The site on Holliday junction resolvase posed a mixed chemical problem: an exposed strand edge, with backbone groups available for hydrogen bonding, lay beside a hydrophobic patch bordered by charged and polar residues. A 74-residue minibinder was edited against this surface. All structures and binding outcomes described here were computed, and none was measured.

Target sequence: MSINSRNKGAAFERQIAKALIEDLNLKNPVKRILEQTRTKELPDLMLGTWCIECKAYGTGAEPRPDWWDQVLTSSNQHNLKPALVYKFNNRPIKVRILASSLNKDIKNDLVTVDLLWPDFIQIILELFQEDIELHEQTYQV

Starting binder sequence: QVEPVTVSFDSLMSAKAFAESFNAIREALRNARDGASSEEDKKAYEEIEEDVVKLFAKLGKLRERRLELLAARQ

Backbone model:
Amino acid sequence: MSINSRNKGAAFERQIAKALIEDLNLKNPVKRILEQTRTKELPDLMLGTWCIECKAYGTGAEPRPDWWDQVLTSSNQHNLKPALVYKFNNRPIKVRILASSLNKDIKNDLVTVDLLWPDFIQIILELFQEDIELHEQTYQV
Amino acid sequence: QVEPVTVSFDSLMSAKAFAESFNAIREALRNARDGASSEEDKKAYEEIEEDVVKLFAKLGKLRERRLELLAARQ
Repeated sequence: MSINSRNKGAAFERQIAKALIEDLNLKNPVKRILEQTRTKELPDLMLGTWCIECKAYGTGAEPRPDWWDQVLTSSNQHNLKPALVYKFNNRPIKVRILASSLNKDIKNDLVTVDLLWPDFIQIILELFQEDIELHEQTYQV
Repeated sequence: QVEPVTVSFDSLMSAKAFAESFNAIREALRNARDGASSEEDKKAYEEIEEDVVKLFAKLGKLRERRLELLAARQ
């Protein structure tokens, strides 16, 4: 593992945190959960009840299965909704979420959907205002 | 041995991509069901197909809502 790979990951987390604030018009910051405090497999970022994992990589187009397994494990342990935000060079930012997050009648976690970042943001604004409100209510100091 | 299914879009606004993705995934799931050796796996593939139908119904409603909002802005 190179230092550039670690720096690229941390920079991407900061980029996504900023993008959430800007695109959702949040009043409070989206804080990164530091590696030292992840003793309970907490995600990189949280927004209300969304468990958000960020992966930046150079070559490729498809996320690795273990990236999704990581966020699914973390979200299940904390009863949160998983979101894998990923970026490959020269490709748009995309987000993988569970189909069950979009439709409560879906009961398993075997069906997922990958969306472009703007579509994910629009879904949050249209369907998940409660998570924005929770973020603004519980974020203090 | 039921495999996870991921639906991927370059844009929710593409009606062609929406229809093609829906048909292809359902056909693949039906083929997987027909090829499964256990009743338990056959039932699992049927349940996944039902969930795919529910997912696409929700995505379709979101797409329609977005088209309405765009039309209202004009």

In the starting model, binder strand 1 paired through V5, V7 and F9 with the backbone of target L110, T112 and D114. Binder helix 2 covered the adjacent patch, placing V52 on target V111, L55 on target A99 and V113, and L62 on target I123 and L127. Each candidate was compared with the parent sequence, the best design up to that point, and only improvements were carried forward.

## Candidate 1

The V5A/D10E/L59I variant was predicted to engage the target about as strongly as the parent sequence did. Binder A5 kept the backbone hydrogen bonds to target L110 and T112, which need no particular side chain. Binder E10 and I59 only grazed the target, like the residues they replaced, while S8 lost its hydrogen bond to target K94.

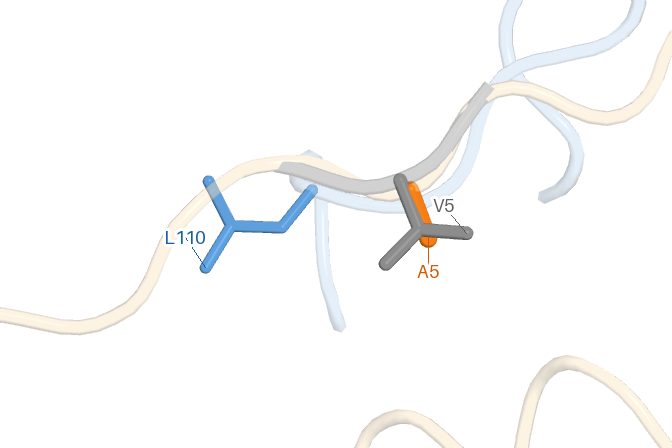
Binder edit V5A beside target L110, with the old side chain in gray, the new one in orange and the target in blue. Here and below, any dashes link polar atoms that lie close in one sampled model; the text counts only contacts that most of the models share.

## Candidate 2

Against the parent sequence, V5A/V52R/L55D lost heavily on predicted binding. No reliable pose emerged. Because V5A had been tolerated, the likely cause was the arrival of charges where binder V52 and L55 had covered nonpolar target V111, A99 and V113.

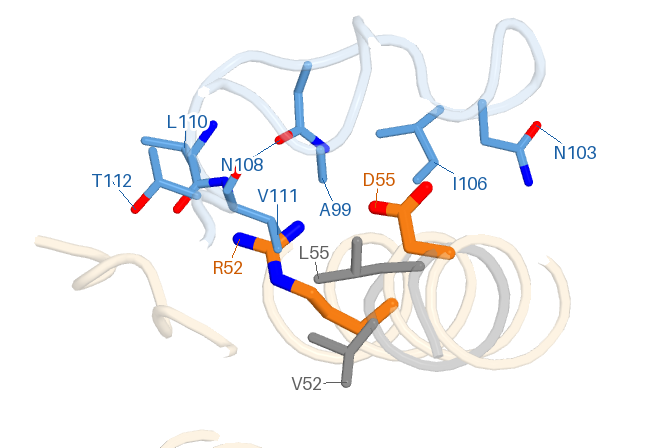
L55D and V52R laid onto the parent's pose, near target A99, I106 and V111.

## Candidate 3

Model output for V7N/S8N/R65I showed impaired binding. Binder N7 preserved the strand pairing, N8 still hydrogen-bonded to target K94, and I65 brushed target E126, so the contacts did not explain the loss. Asparagine generally favors strands less than valine does, which may have contributed.

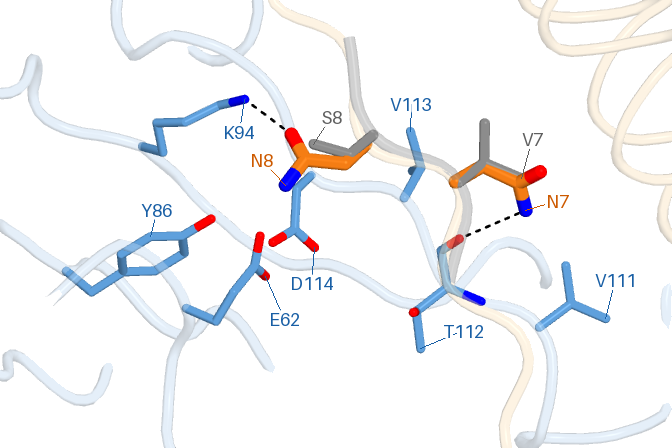
V7N and S8N near target K94, T112, V113 and D114.

## Candidate 4

After V7F, the modelled binder held the target far more loosely than the parent sequence did. Binder F7 lay against target V113 and kept its backbone pairing with target D114, but lost that with T112. The bulky ring probably pried part of the strand away.

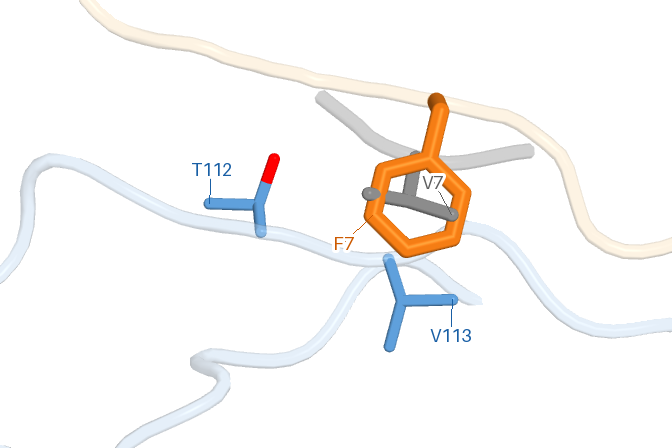
V7F beside target T112 and V113.

## Candidate 5

The K54E/L55F/L69F variant was predicted to engage the target far less strongly than the parent sequence did, and could not be placed with confidence. Binder K54 had lain along target D105 and I106, where glutamate could be repelled by the aspartate. Phenylalanine may also have crowded the seat of binder L55 on target A99 and V113. Binder L69 had made no lasting contact.

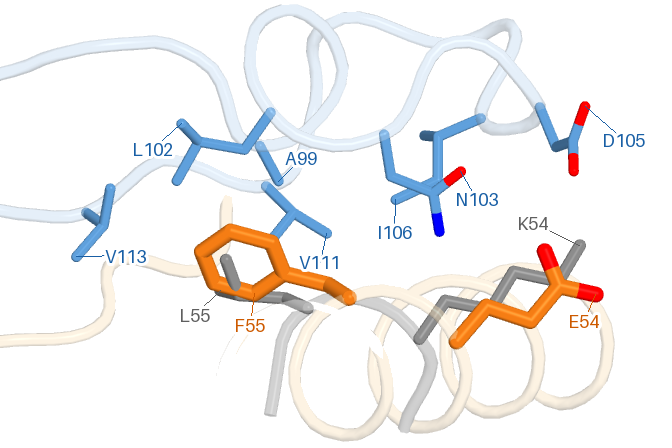
L55F and K54E with target A99, D105, I106 and V113.

## Candidate 6

Against the parent sequence, V5M/L12P/L59F roughly tied on predicted binding. Binder M5 kept the backbone pairing, P12 gave up contact with target D119, and F59 reached target V113. Binder F9 meanwhile moved from target V113 to L115 and D119, suggesting that packing was redistributed without net gain.

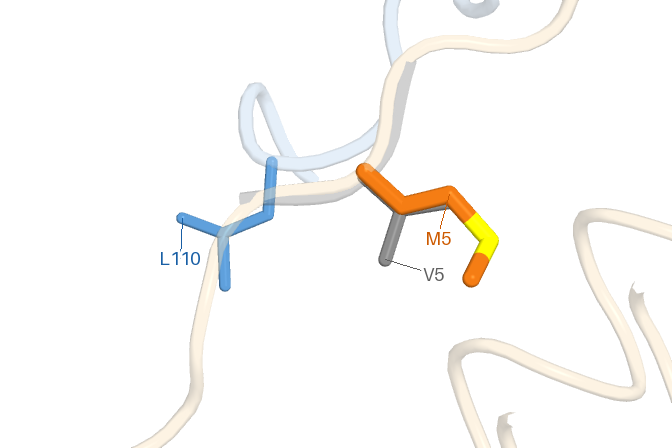
V5M beside target L110.

## Candidate 7

Model output for V7N/L59P/L62Y showed severely impaired binding. The binder adopted a different pose, in which N7 no longer paired with the target strand and Y62 met target D119 and Q122 instead of I123 and L127. Proline may have distorted helix 2, although its effect was not isolated.

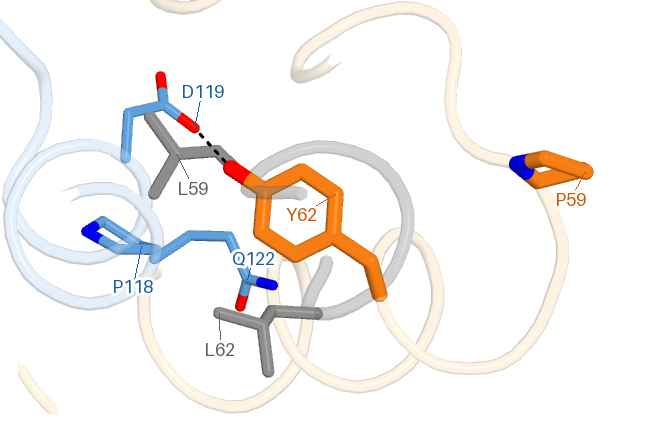
L62Y and L59P with target P118, D119 and Q122, the old binder laid onto the new pose.

## Candidate 8

After T6F/I48Y/K54Y, the binder was expected to hold the target much more loosely than the parent sequence did. All three rings found packing partners, but the hydrogen bonds from binder T6 to target T112 and from binder K54 to the target D105 backbone disappeared. Binder V52 also left target V111. Aromatic bulk appeared to be a poor substitute for these interactions.

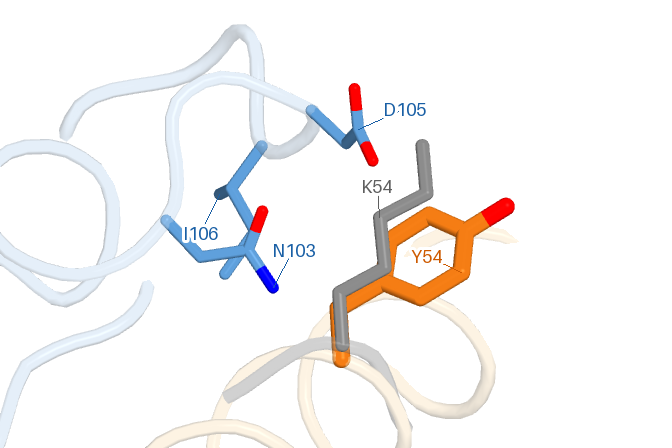
K54Y beside target N103, D105 and I106.

## Candidate 9

The D51E/L55F/K58R variant was computed to engage the target far less strongly than the parent sequence did. Its pose was too uncertain to assign contacts. Each edit preserved charge but enlarged a target-facing side chain of helix 2, so crowding was plausible. L55F was shared with candidate 5.

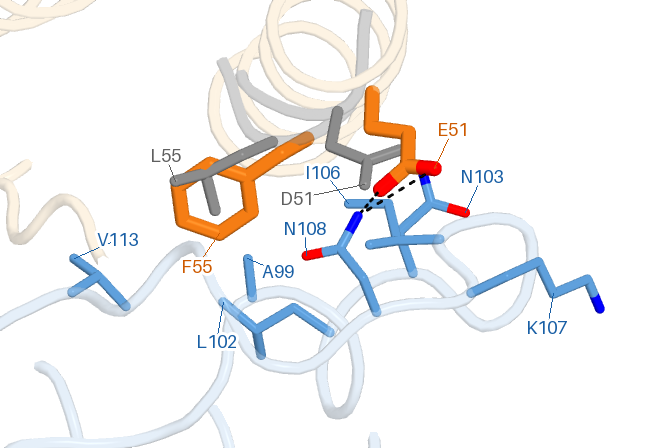
L55F and D51E with target A99, I106, N108 and V113.

## Candidate 10

Against the parent sequence, L59D lost by a wide margin on predicted binding. Binder L59 had only skimmed target L102 and V113, yet the pose shifted, leaving D59 near the similarly charged target D105 and detaching binder D51 from target I106 and N108. Since isoleucine and phenylalanine had been tolerated here, the likely penalty was placing a charge in nonpolar surroundings.

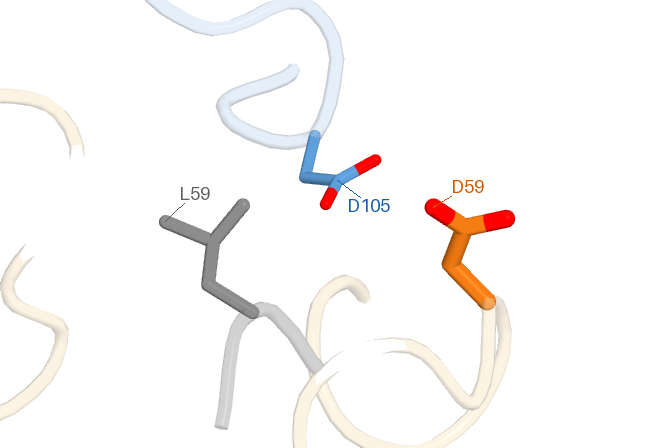
L59D near target D105, the old binder laid onto the new pose.

## Candidate 11

Model output for A28G showed essentially unaltered binding. This position in binder helix 1 made no persistent target contact with either residue. Binder V7 gained packing against target V113, without evident benefit.

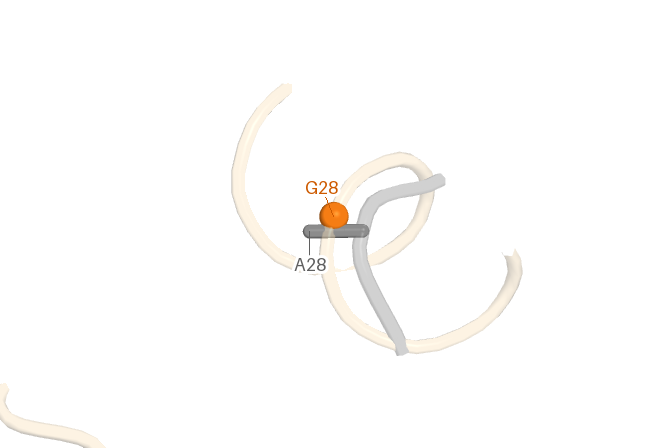
A28G, with no target residue close enough to be drawn.

## Candidate 12

After D51E, the modelled binder held the target more loosely than the parent sequence did. Binder E51 still rested on target I106 but lost the hydrogen bond to target N108. In this background, the extra methylene probably carried the carboxylate out of position.

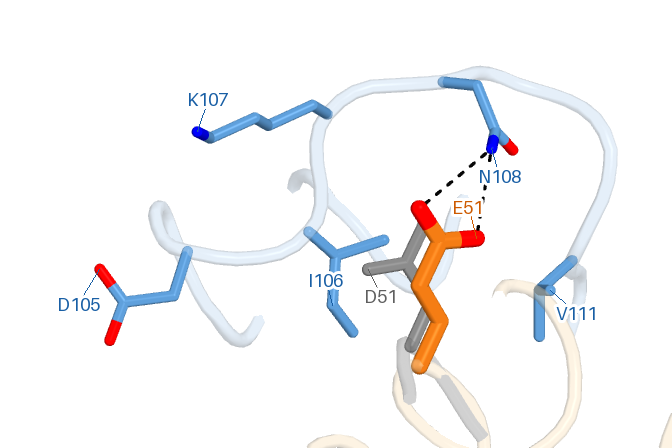
D51E near target I106, K107 and N108.

## Candidate 13

The K58A variant was predicted to engage the target about as strongly as the parent sequence did. Binder A58 retained contact with target L102 but not L127, and binder L59 settled against L102 as well. The lysine's charge therefore seemed dispensable.

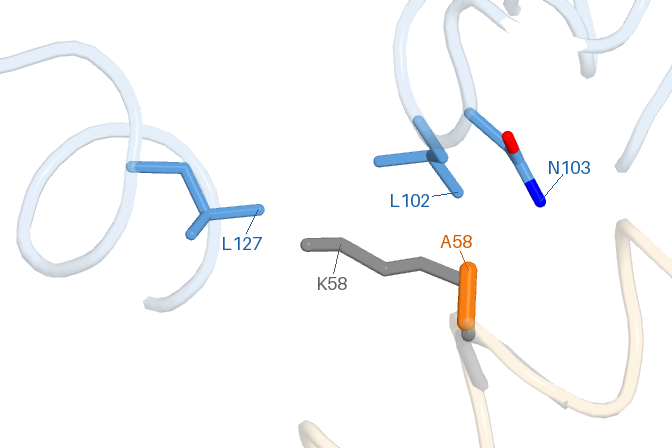
K58A with target L102, N103 and L127.

## Candidate 14

Against the parent sequence, S8Q/I25T/E47Q won on predicted binding, and all three edits were carried forward. Binder Q8 kept the hydrogen bond to target K94 and also reached target D114, both bonding to it and packing against it. Binder V7 gained contact with target V113. Positions 25 and 47 stayed off the interface, making the longer polar side chain at position 8 the likeliest contributor, though it was not tested alone.

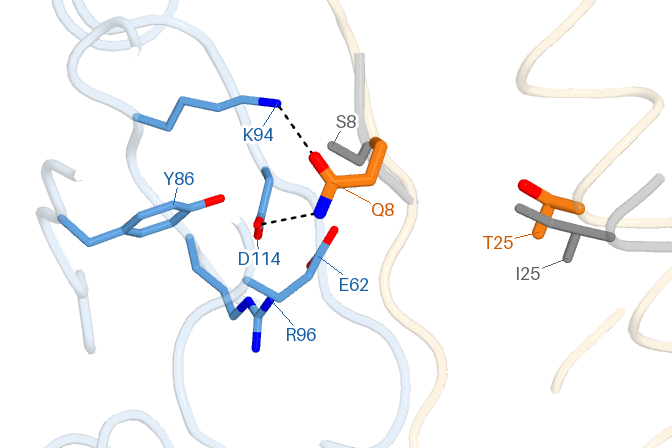
S8Q and I25T, shown with target K94, R96 and D114.

## Candidate 15

Model output for V5T/I48Q/L62I showed improved binding, and this variant became the parent sequence. Binder T5 maintained the backbone pairing, Q48 extended its packing from target L110 to V111, and I62 touched target I123 as well as L127. In the previous parent, L62 had packed against L127 alone. Broader coverage by helix 2 may explain the gain, but no single edit could be credited.

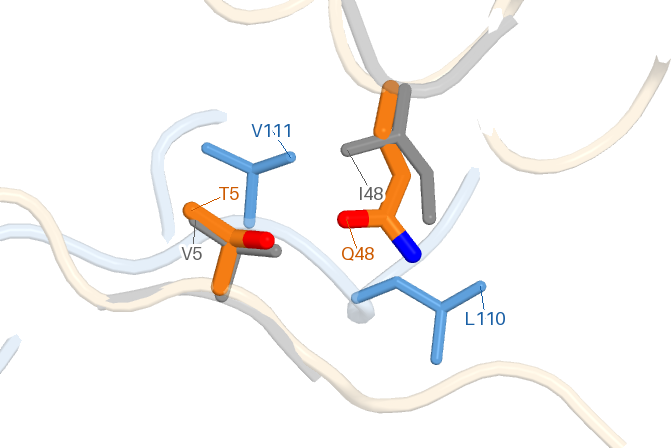
V5T and I48Q beside target L110 and V111.

## Candidate 16

After S11G, the binder was predicted to hold the target more tightly than the parent sequence did, and the edit was retained. Binder S11 had made only glancing contact with target L116 and D119, whereas G11 formed a backbone hydrogen bond to D119, replacing one from binder L12. Binder F9 shifted from target V113 to D119, and binder D10 settled on target L116, despite nearing the like charge of D119. Glycine's conformational freedom probably let the loop fit better.

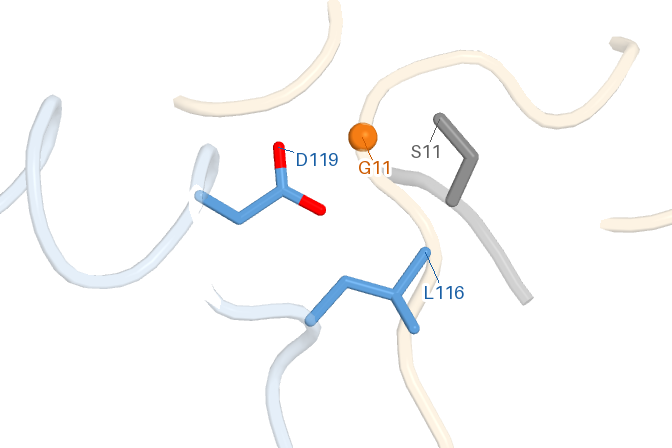
S11G beside target L116 and D119.

## Candidate 17

The V2W/L55F/R66V variant was computed to engage the target far less strongly than the parent sequence did. Binder W2 lay on target L110 and F55 added contact with target L102, but V66 lost the salt bridge to target D119, and binder F9 and D10 lost their recently gained packing. Either the missing charge or the larger ring at position 55 could have been responsible.

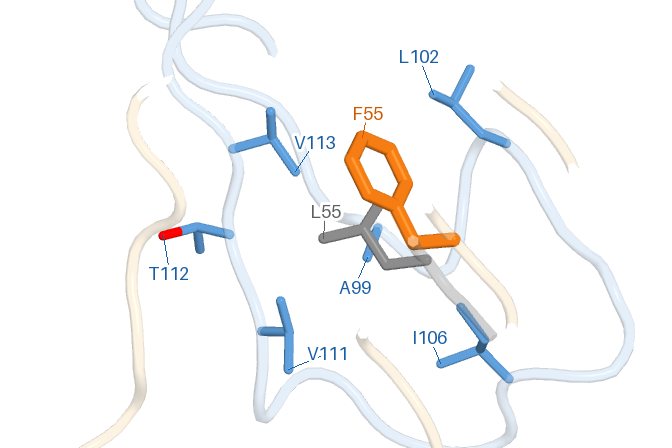
L55F among target A99, L102 and V113.

## Candidate 18

Against the parent sequence, P4G/E40A/K58A came out about level on predicted binding and was not retained. Binder G4 loosened contact with target L110, position 40 remained off the interface, and A58 still met target L102. As in candidate 13, alanine appeared sufficient at position 58.

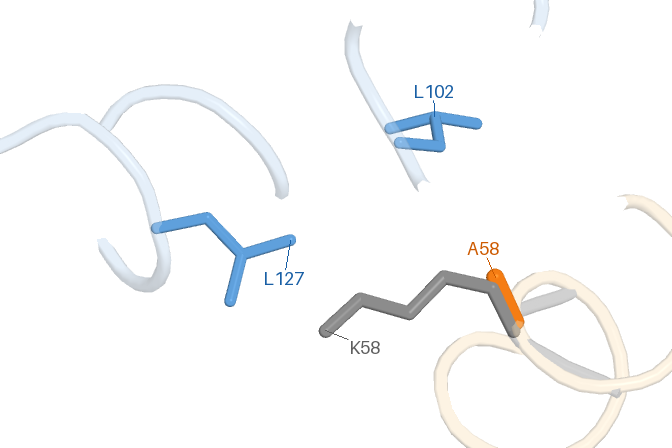
K58A with target L102 and L127.

## Candidate 19

Model output for D51E showed essentially unaltered binding, so the parent sequence kept aspartate. Unlike in candidate 12, binder E51 preserved the hydrogen bond to target N108 and added one to the target K107 backbone. Lost packing of binder V52 on target V111 and binder I62 on target L127 may have offset that addition.

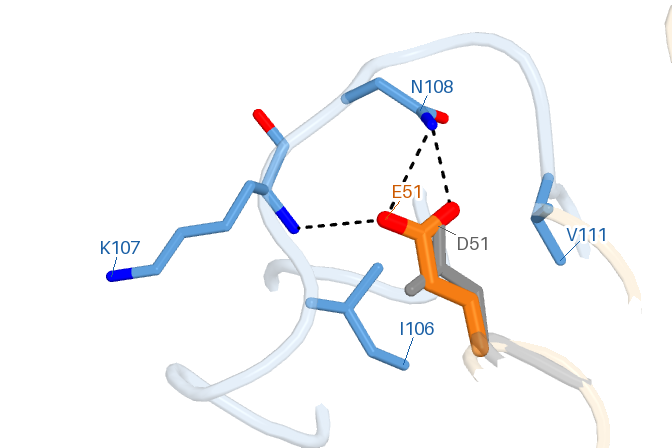
D51E with target I106, K107, N108 and V111.

## The resulting design

The best design, candidate 16, carried V5T/S8Q/S11G/I25T/E47Q/I48Q/L62I. It was predicted to bind far better than the starting design, with a confidently modelled interface.

Final binder sequence: QVEPTTVQFDGLMSAKAFAESFNATREALRNARDGASSEEDKKAYEQQEEDVVKLFAKLGKIRERRLELLAARQ

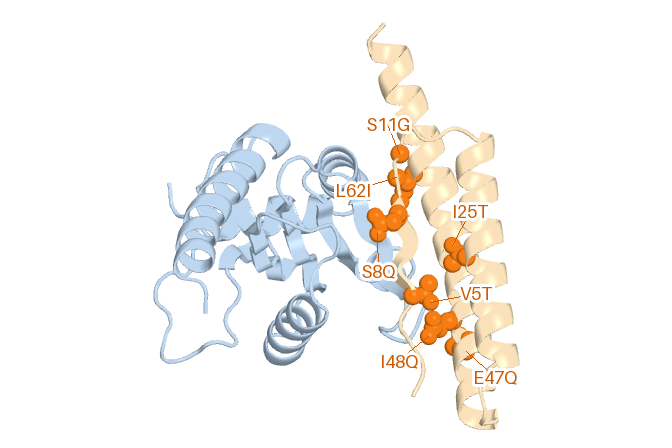
The final complex, with the target in pale blue, the binder in pale orange and side chains that differ from the start as orange spheres.

## What the predictions favored

The predictions favored a binder strand paired through positions 5, 7 and 9 with target L110, T112 and D114. Position 5 accepted varied side chains, whereas position 7 did best with compact valine. The best design used polar T6 and Q8 to bond with target T112, K94 and D114, and glycine at position 11 to bring the loop backbone to target D119.

On binder helix 2, the favored pattern was aliphatic V52, L55 and I62 over target V111, A99, V113, I123 and L127, with a nonpolar residue such as leucine at position 59. Around these, binder Q48 lay on target L110 and V111, while D51, K54 and R66 made polar contacts with target N108, D105 and D119, respectively.

The clearest edits to avoid were V7F and L59D, each strongly disfavored alone. Every candidate that replaced binder K54 or L55 also fared far worse, as did the one with proline in helix 2, although these always carried other edits.